The target is the Rho-binding antiterminator from an unclassified Glaciecola.

Target sequence: MITCKAHDYLEIACMYRLRVRLYMLNGDLIEGLALDTTRTVDNQEAILLERDHDPIKIALIGIESMESITHNSYFSKVDISRV

Starting antibody Fv, with heavy (H:) and light (L:) chains each numbered sequentially: VH: QVKLQQSGAEFVKAGASVKLSCKTSGYTSTVKGFHWVKQSPGQGLEWIGEIFRHIDITNYNQKFKGKATLTVDKSSSTAYMHLNSLTSEDSAVYYCTSMTTKSDSWGQGTTVTVSS VL: DIELTQSPLSLPVSLGDQASISCTSSQSLAVSKDNTLLHWYLQKPGQSPKLLIYTLSNRASGVPDRFSGSGSGTDFTLKISRVEAADLGIYFCSQTLQGPHTFGGGTKLEIK

In silico complex, binder last:
């Protein structure tokens, strides 16, 4: 479901602390600073985002695409999860 | 932990080229990309560039454009660095590394010695 | 390129001393108030460099709590509260905010 390329882009976002916009499969938009790849309490792959002061974990399978708000040489917008 | 095994020392004449390798073992699926670093006596550490395993991106320090060419074999997760037109200033230890947000793995280094 | 300047170049200590190493950047390395892309490496004699501190103040796995990193936008400090023999070697600061990544010139921690 989540490709190797998608994992690489997520790691890049975290390594370089890119600010990203996540387009969720449920239609929500979530923005924050990418901090780390991690797991939820129920052991799903997740990205840790910093929003305001409280980092949140977002399961990768719920993310349709990720857009970088931070200008960079790696990506502008990439697909994360596809059916 | 992933291990990075670099190719052996190179003793070459000025004007020659070399191709250094960096092979991953253990947990190779966790390796996303490789960085190369030069360490010269008395000059410390210089970042040469980065190459990614699955995405088609290679970035170079401008100082090393034209000198170094980075490639990767995606299936074996082996990184390569080709250094051309060698001079005595290229004599150094060259490291490959695989970095994440909070950890790193470094190869043991490959010494390149260039004679005139 | 972002320049990193370390001081001192050599820091002789006795075992058990506190040590303090400075790194100054030619420009801010902060992405946000809590995220600064400044890292510290230790290269022990005969070994490859190894990550010690990432993103200003976070210790890498296995790094003892006697190591601490701190600082602000351009001025950074690595402190070692009680130097042990295993801590001897060359310390480098590094930045990953902009390509090319750059390193400080190094600080050699050695016995008096």
């Amino acid at each position: 479901m989540i490709t190797c390329k998608a994992h690489d882009y997520l790691e890049i976002a975290c390594m370089y602390r890119l600010r990203v916009r996540l387009y969720m499969l449920n239609g929500d938009l979530i923005e924050g600073l990418a901090l780390d790849t991690t797991r939820t309490v129920d052991n799903q792959e997740a990205i840790l985002l910093e929003r305001d002061h409280d980092p949140i974990k977002i399961a990768l399978i719920g993310i349709e695409s990720m857009e970088s708000i931070t200008h960079n040489s790696y990506f502008s917008k990439v697909d994360i999860s596809r059916v | 932990q992933v291990k990075l095994q670099q190719s052996g020392a190179e003793f070459v004449k000025a004007g020659a080229s070399v191709k250094l390798s960096c092979k991953t073992s253990g947990y190779t699926s966790t390796v996303k990309g490789f960085h190369w670093v030069k360490q010269s006596p008395g000059q410390g550490l210089e970042w040469i560039g980065e190459i990614f395993r699955h995405i088609d991106i290679t970035n170079y320090n401008q100082k090393f454009k034209g000198k170094a060419t980075l490639t990767v074999d995606k299936s074996s997760s082996t990184a390569y660095m080709h250094l051309n037109s060698l001079t005595s200033e290229d004599s150094a230890v060259y490291y490959c590394t695989s970095m994440t947000t909070k950890s790193d793995s470094w190869g043991q280094g490959t010494t390149v010695t260039v004679s005139s | 390129d972002i320049e990193l300047t370390q001081s001192p170049l050599s820091l002789p200590v006795s075992l058990g001393d506190q040590a303090s190493i400075s790194c100054t950047s030619s420009q801010s390395l902060a992405v946000s108030k809590d995220n600064t892309l400044l890292h510290w490496y230790l290269q022990k004699p005969g070994q490859s460099p190894k990550l010690l501190i990432y993103t200003l103040s976070n210790r890498a796995s296995g790094v003892p709590d006697r190591f601490s990193g701190s600082g602000s936008g351009t001025d950074f400090t690595l402190k070692i509260s009680r130097v042990e023999a295993a801590d001897l070697g060359i310390y480098f600061c590094s930045q990953t905010l902009q390509g090319p990544h750059t390193f400080g010139g190094g600080t050699k921690l050695e016995i008096k």

All structures and binding outcomes here were predicted by computer, and none was measured.

The first design changed the starting antibody, our initial reference, by H:F52->I, H:N59->D and L:N35->D. H:F52 had rested against I12 and Y74 (residues without a prefix are the target's), H:N59 had grazed S73 and Y74, and L:N35 had hydrogen-bonded to R17 and E50. The result was a far poorer predicted binder, with no reliable placement on the target. An aspartate facing target E50 may have been repelled, though the mutations could not be judged separately.

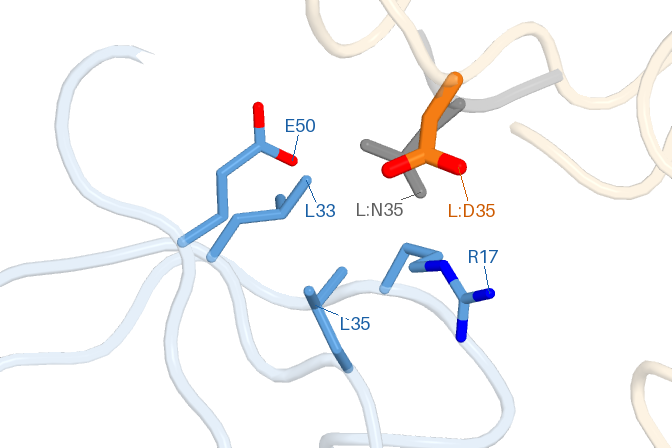
L:N35->D near R17, L33 and E50, with the old side chain gray, the new one orange and target residues blue. Throughout, dashed lines are the polar contacts of just the one model drawn; only those that persist from model to model count as bonds in the text.

Next came H:E50->D, H:F52->V, H:K102->F and L:L37->F. H:E50 had hydrogen-bonded to Y16 and Y74, H:F52 had touched I12 and Y74, H:K102 had formed a salt bridge with D36, and L:L37 had lain against Y16 and R17. These mutations were predicted to diminish binding sharply. No convincing complex emerged; perhaps the shorter side chains at H:50 and H:52 could not reach the tyrosines.

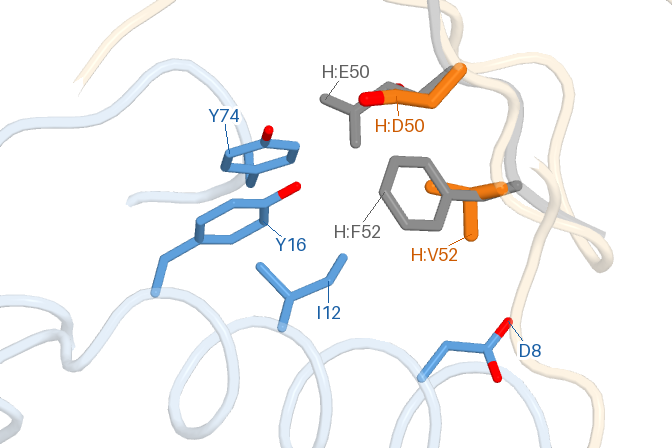
H:E50->D and H:F52->V overlaid on the reference, near I12, Y16 and Y74.

The third design combined H:R53->K, H:H54->G and H:I55->A. H:R53 had brushed D8, H:H54 had covered C4, K5 and D8, and H:I55 had touched K5 and Y9. It was expected to be a weaker binder. The lysine made no lasting contact, the glycine only skimmed K5 and D8, and the alanine kept just Y9. Trimming this loop probably left too little of the target's helix covered.

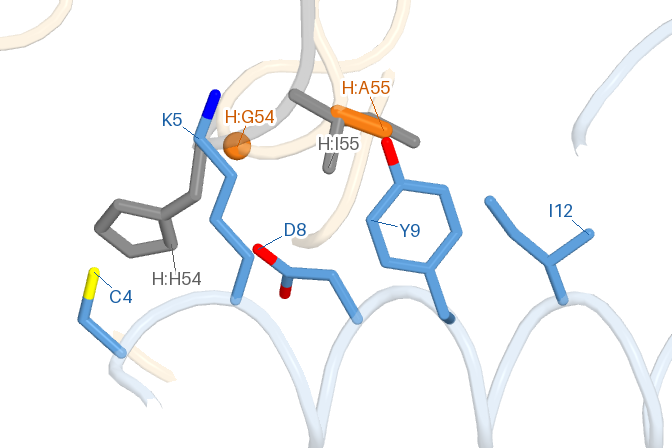
H:I55->A and H:H54->G beside C4, K5, D8 and Y9.

Another design carried H:T101->I, H:K102->Q, L:S32->R and L:T96->S. H:T101 had hydrogen-bonded to E11 and D36, H:K102 had paired with D36, L:S32 had grazed L33 and E50, and L:T96 had touched Y16. The set was expected to reduce affinity greatly. The model could not settle on a binding mode, and the loss of both partners of D36 was one possible cause.

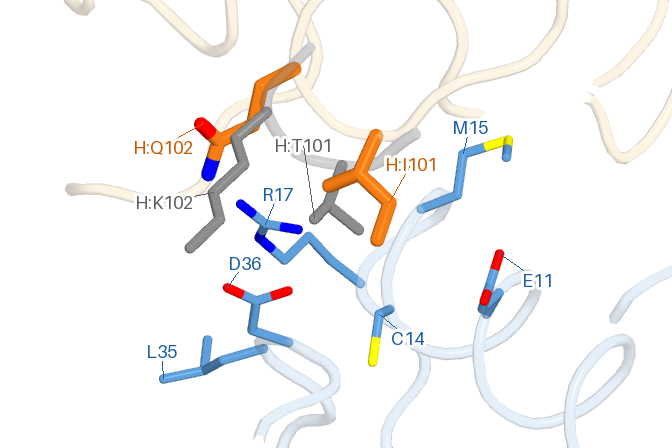
H:T101->I and H:K102->Q near E11, M15 and D36.

H:E50->Y, H:N59->Q, H:T101->A and H:K102->F followed. The first two replaced residues near Y74, and the others again replaced the partners of D36. This design was a much poorer predicted binder. It had no dependable pose, but it had plausibly given up polar anchors at both sites.

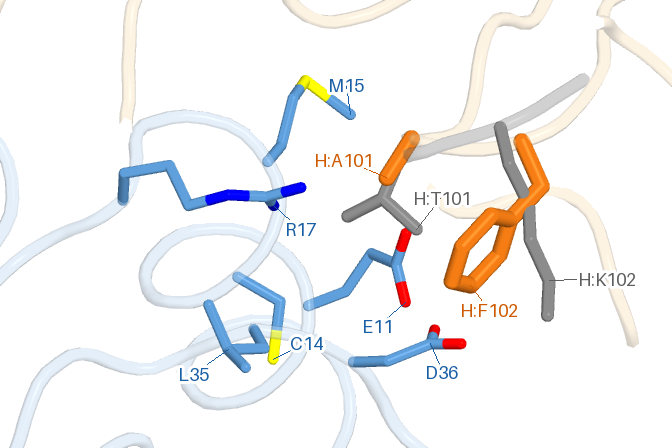
H:T101->A and H:K102->F overlaid on the reference, near E11, M15 and D36.

The single mutation H:K32->L replaced a CDR-H1 lysine that lay against D8 and E11 without forming a salt bridge. It was predicted to boost binding, and this design became the reference. Leucine kept both contacts and also reached I12. Despite its acidic neighbors, the position apparently benefited more from nonpolar packing against the helix than from a positive charge.

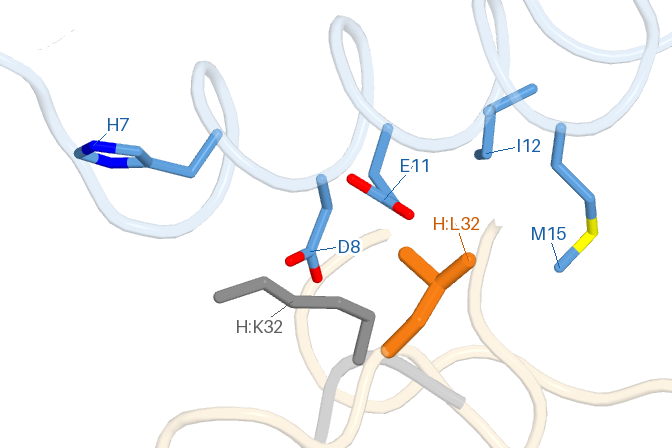
H:K32->L among D8, E11, I12 and M15.

H:K102->H then altered the lysine that bridged to D36. Predicted affinity stayed about level, so the reference was kept. Histidine only brushed D36, suggesting that this salt bridge contributed little, or that its loss was offset as L:D34 moved away from the like charge of target E50.

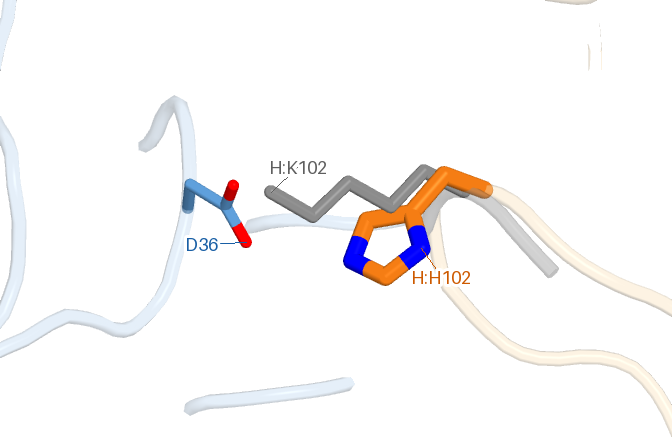
H:K102->H beside D36.

H:M99->V changed a CDR-H3 residue that had only skimmed M15. The design was neither a better nor a poorer predicted binder, and it was set aside. Valine sat more firmly against M15, but H:T101 lost its hydrogen bond to the M15 backbone, so the effects may have canceled.

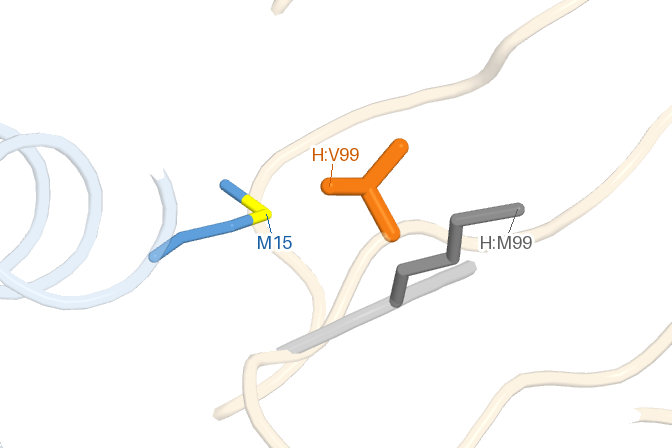
H:M99->V beside M15.

The ninth design brought together H:I55->F, L:T96->D and L:H101->F. H:I55 had contacted D8 and Y9, while both light-chain residues had flanked Y16. Binding was predicted to diminish greatly. With no trustworthy complex to inspect, crowding at the helix or a charge beside the Y16 ring could only be suspected.

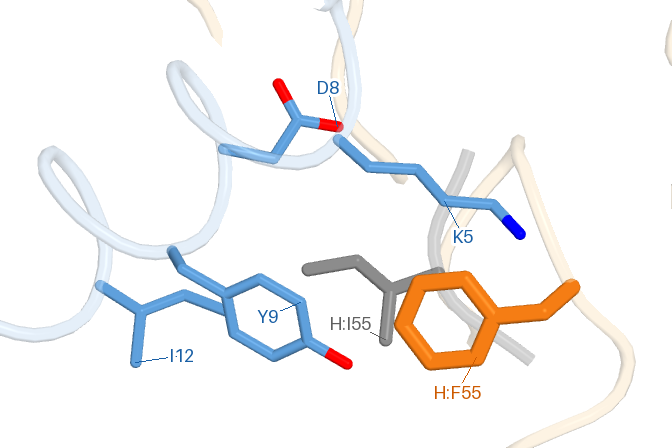
H:I55->F overlaid on the reference, near K5, D8, Y9 and I12.

H:E50->M, H:H54->E, H:I57->N and L:H101->I were tried together. H:E50 had bonded to Y16 and Y74, H:H54 had touched C4 and D8, H:I57 had leaned on Y74, and L:H101 on Y16. A much weaker binder was expected. The antibody shifted to a different pose, with H:N57 bonding to E64 and K77, H:M50 and L:I101 loosely near L25, and H:E54 making no steady contact. The original site had presumably lost too many supports.

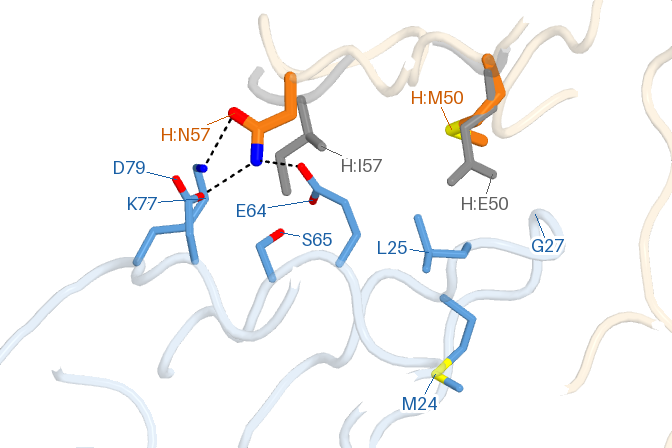
H:I57->N and H:E50->M near M24, L25, E64 and K77, with the two designs superimposed.

The next mutations were H:L32->N, H:I55->K and H:K102->Y. The leucine had covered D8, E11 and I12, the isoleucine had touched D8 and Y9, and the lysine had paired with D36. They were expected to reduce affinity substantially. H:N32 hydrogen-bonded to E11 but left I12, H:K55 came close to the positive K5, and H:Y102 rested on D36. H:F52 also lost Y74. New hydrogen bonds apparently could not compensate for lost packing and a likely repulsion.

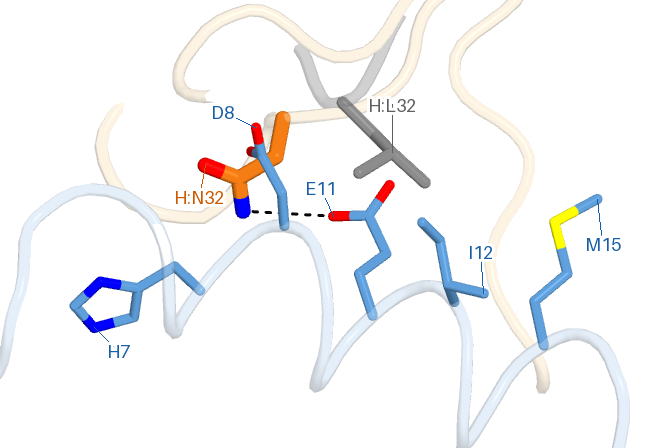
H:L32->N near H7, D8, E11 and I12.

H:L32->V, H:F52->T, H:I55->V and H:N59->D came next. The first three shortened side chains around D8, Y9 and I12, and the fourth replaced a hydrogen-bond partner of S73. The design was a far poorer predicted binder and found no credible pose. Shrinking several neighbors at once may have left I12 poorly covered.

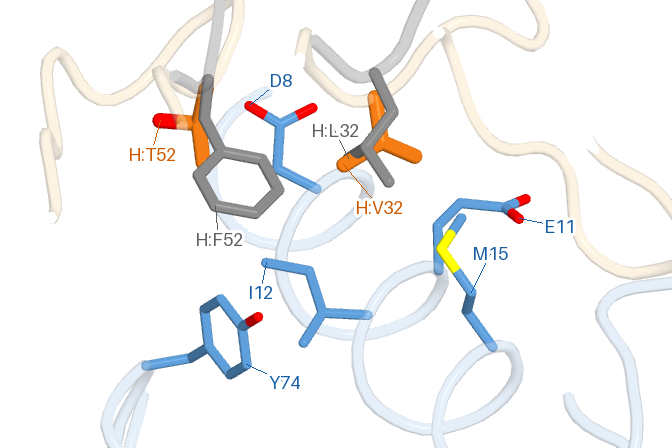
H:L32->V and H:F52->T near D8, I12 and Y74.

H:E50->I, made alone, replaced the glutamate that bonded to Y16 and Y74. It was predicted to diminish binding severely. Isoleucine merely grazed M15, and H:L32 slipped off I12. A carboxylate can accept hydrogen bonds from tyrosine hydroxyls, whereas isoleucine cannot, so these bonds probably anchored the complex. Their loss may also have hurt the earlier designs that changed H:E50.

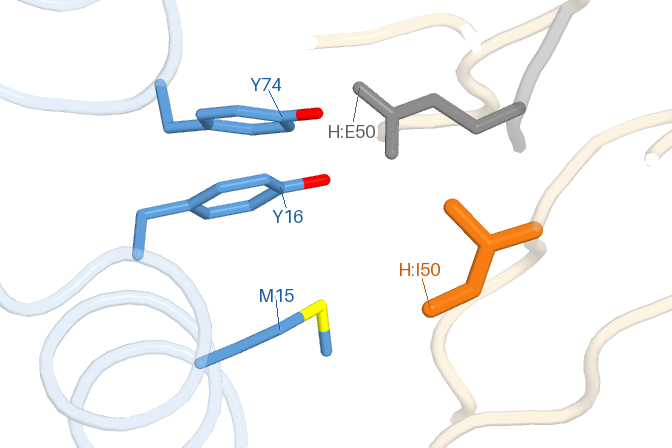
H:E50->I near M15, Y16 and Y74.

Another combination was H:I57->V, H:T101->E and L:V31->E. H:I57 had touched Y74, H:T101 had bonded to E11 and the M15 backbone, and L:V31 had lain against R17 and L33. This was expected to be a much weaker binder. H:V57 kept Y74, but L:E31 lost steady contact, and H:E101 bonded to T37 while sitting near the negative D36. Repulsion there and lost light-chain packing were both plausible causes.

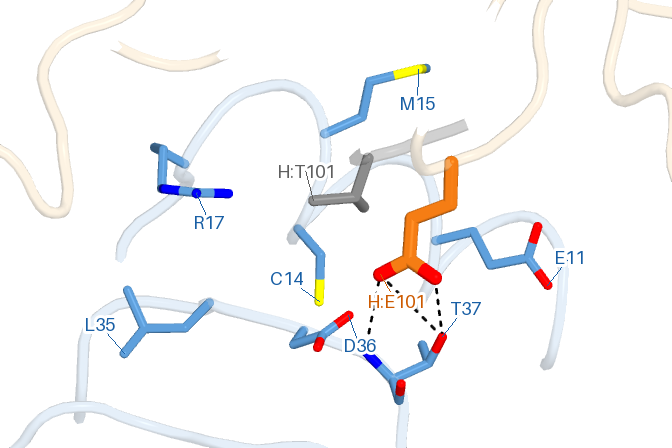
H:T101->E near E11, M15, D36 and T37.

L:H101->F was then tested by itself, at a residue resting on Y16. It was predicted to leave binding essentially unchanged and was not kept. Phenylalanine made the same contact, so either ring seemed adequate. This pointed to H:I55->F or L:T96->D as the likelier trouble in the ninth design.

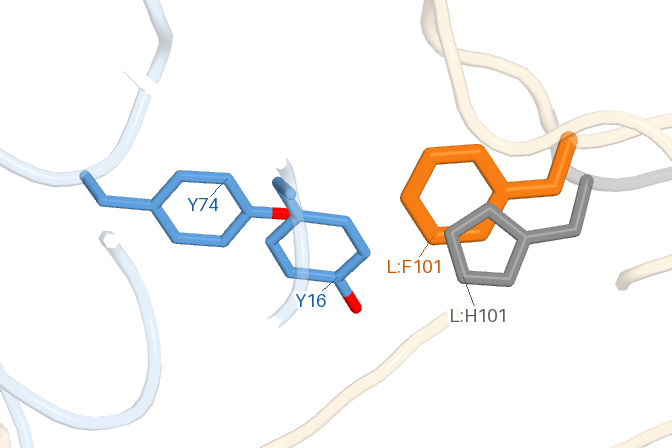
L:H101->F near Y16 and Y74.

H:I55->V, H:I57->V and H:T101->K changed the residues touching D8 and Y9, Y74, and E11 and M15, respectively. Together they were expected to enhance affinity, and all three entered the reference. H:V55 added I12 to its contacts, although H:L32 lost it, and H:V57 retained Y74. H:K101 bonded to T37 and took over the D36 salt bridge from H:K102, while H:D56 paired with K5. Lysine likely suited the acidic surroundings better than glutamate had, but its share of the gain was not isolated.

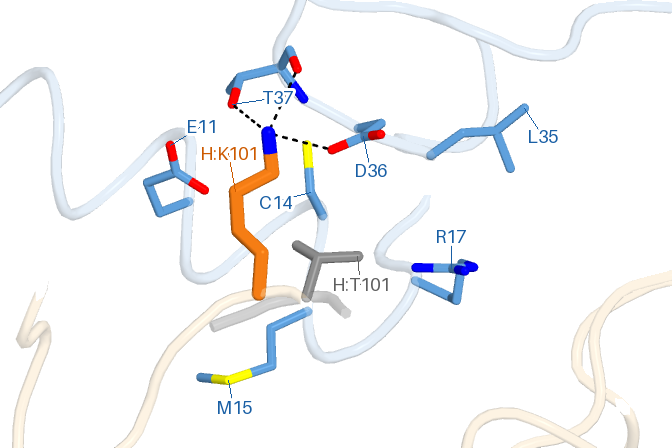
H:T101->K near E11, D36 and T37.

H:E50->I, H:H54->R and H:K101->V then replaced the partners of Y16 and Y74, of C4 and D8, and of D36 and T37. The outcome was a far poorer predicted binder. H:R54 gained a salt bridge with D8, but H:I50 barely reached Y16, and H:V101 traded polar bonds for contact with C14 and M15. Given its earlier effect alone, H:E50->I could have explained the drop.

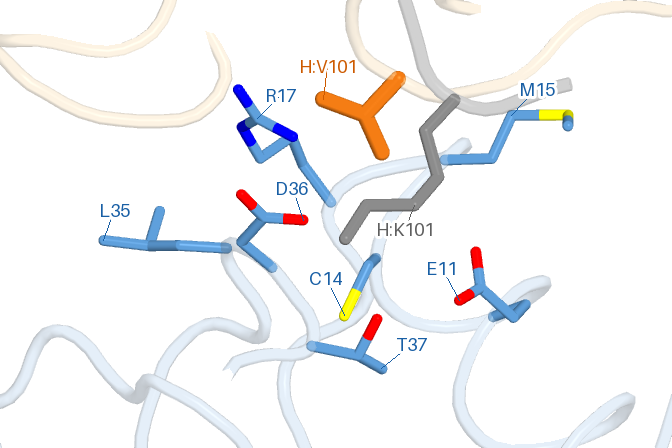
H:K101->V near C14, M15, D36 and T37.

H:F34->Y, H:M99->K, H:T100->G and H:S103->T were introduced together. Of the old residues, only H:M99 had a steady target contact, with M15. The design was expected to be a stronger binder and became the reference. H:K99 still lay against M15, H:G100 grazed it, and H:L32 regained I12, while H:Y34 and H:T103 stayed off the target. These contacts did not readily explain the gain, which may have reflected a change in loop shape.

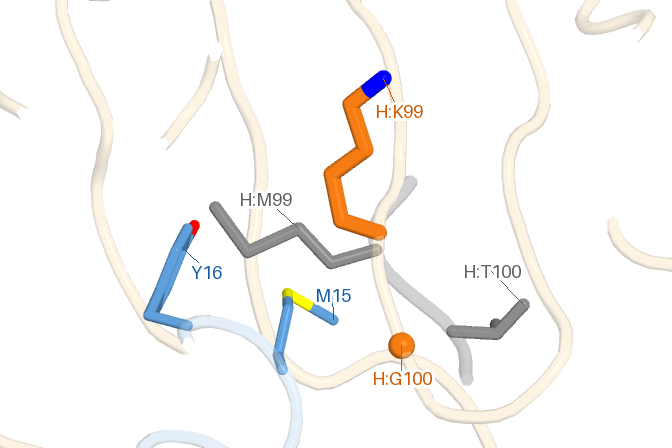
H:M99->K and H:T100->G near M15 and Y16.

That design was the best overall and a far better predicted binder than the start, with a confidently modelled interface. It carried H:K32->L, H:F34->Y, H:I55->V, H:I57->V, H:M99->K, H:T100->G, H:T101->K and H:S103->T.

Its sequence: VH: QVKLQQSGAEFVKAGASVKLSCKTSGYTSTVLGYHWVKQSPGQGLEWIGEIFRHVDVTNYNQKFKGKATLTVDKSSSTAYMHLNSLTSEDSAVYYCTSKGKKTDSWGQGTTVTVSS VL: DIELTQSPLSLPVSLGDQASISCTSSQSLAVSKDNTLLHWYLQKPGQSPKLLIYTLSNRASGVPDRFSGSGSGTDFTLKISRVEAADLGIYFCSQTLQGPHTFGGGTKLEIK

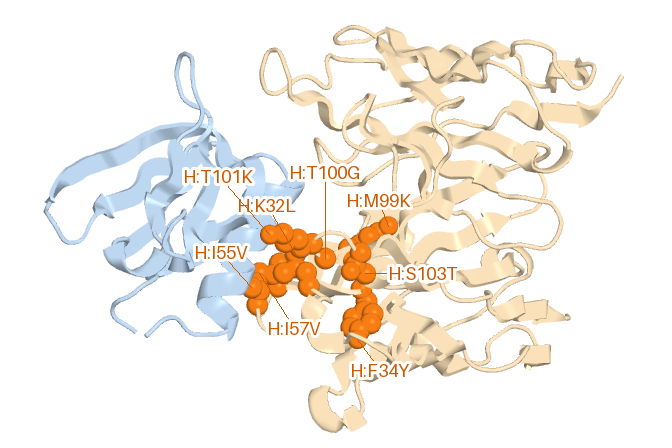
The final complex, with the target pale blue, the binder pale orange and side chains that differ from the start as orange spheres.

The predictions favored a binder that covered the target's helix from D8 to M15 with nonpolar side chains and placed polar partners around it. The clearest evidence was for leucine at H:32, reaching I12, and glutamate at H:50, bonding to Y16 and Y74. Combined mutations gave less certain support to an aromatic H:F52, histidine at H:54, compact nonpolar residues at H:55 and H:57, and lysine at H:101 facing D36 and T37. In the light chain, L:V31, L:N35 and L:L37 surrounded R17, and L:H101 could offer either histidine or phenylalanine to Y16. The predictions argued against replacing H:E50 and, more tentatively, against shrinking several helix contacts at once or placing acids near target D36 and E50 or a lysine near K5.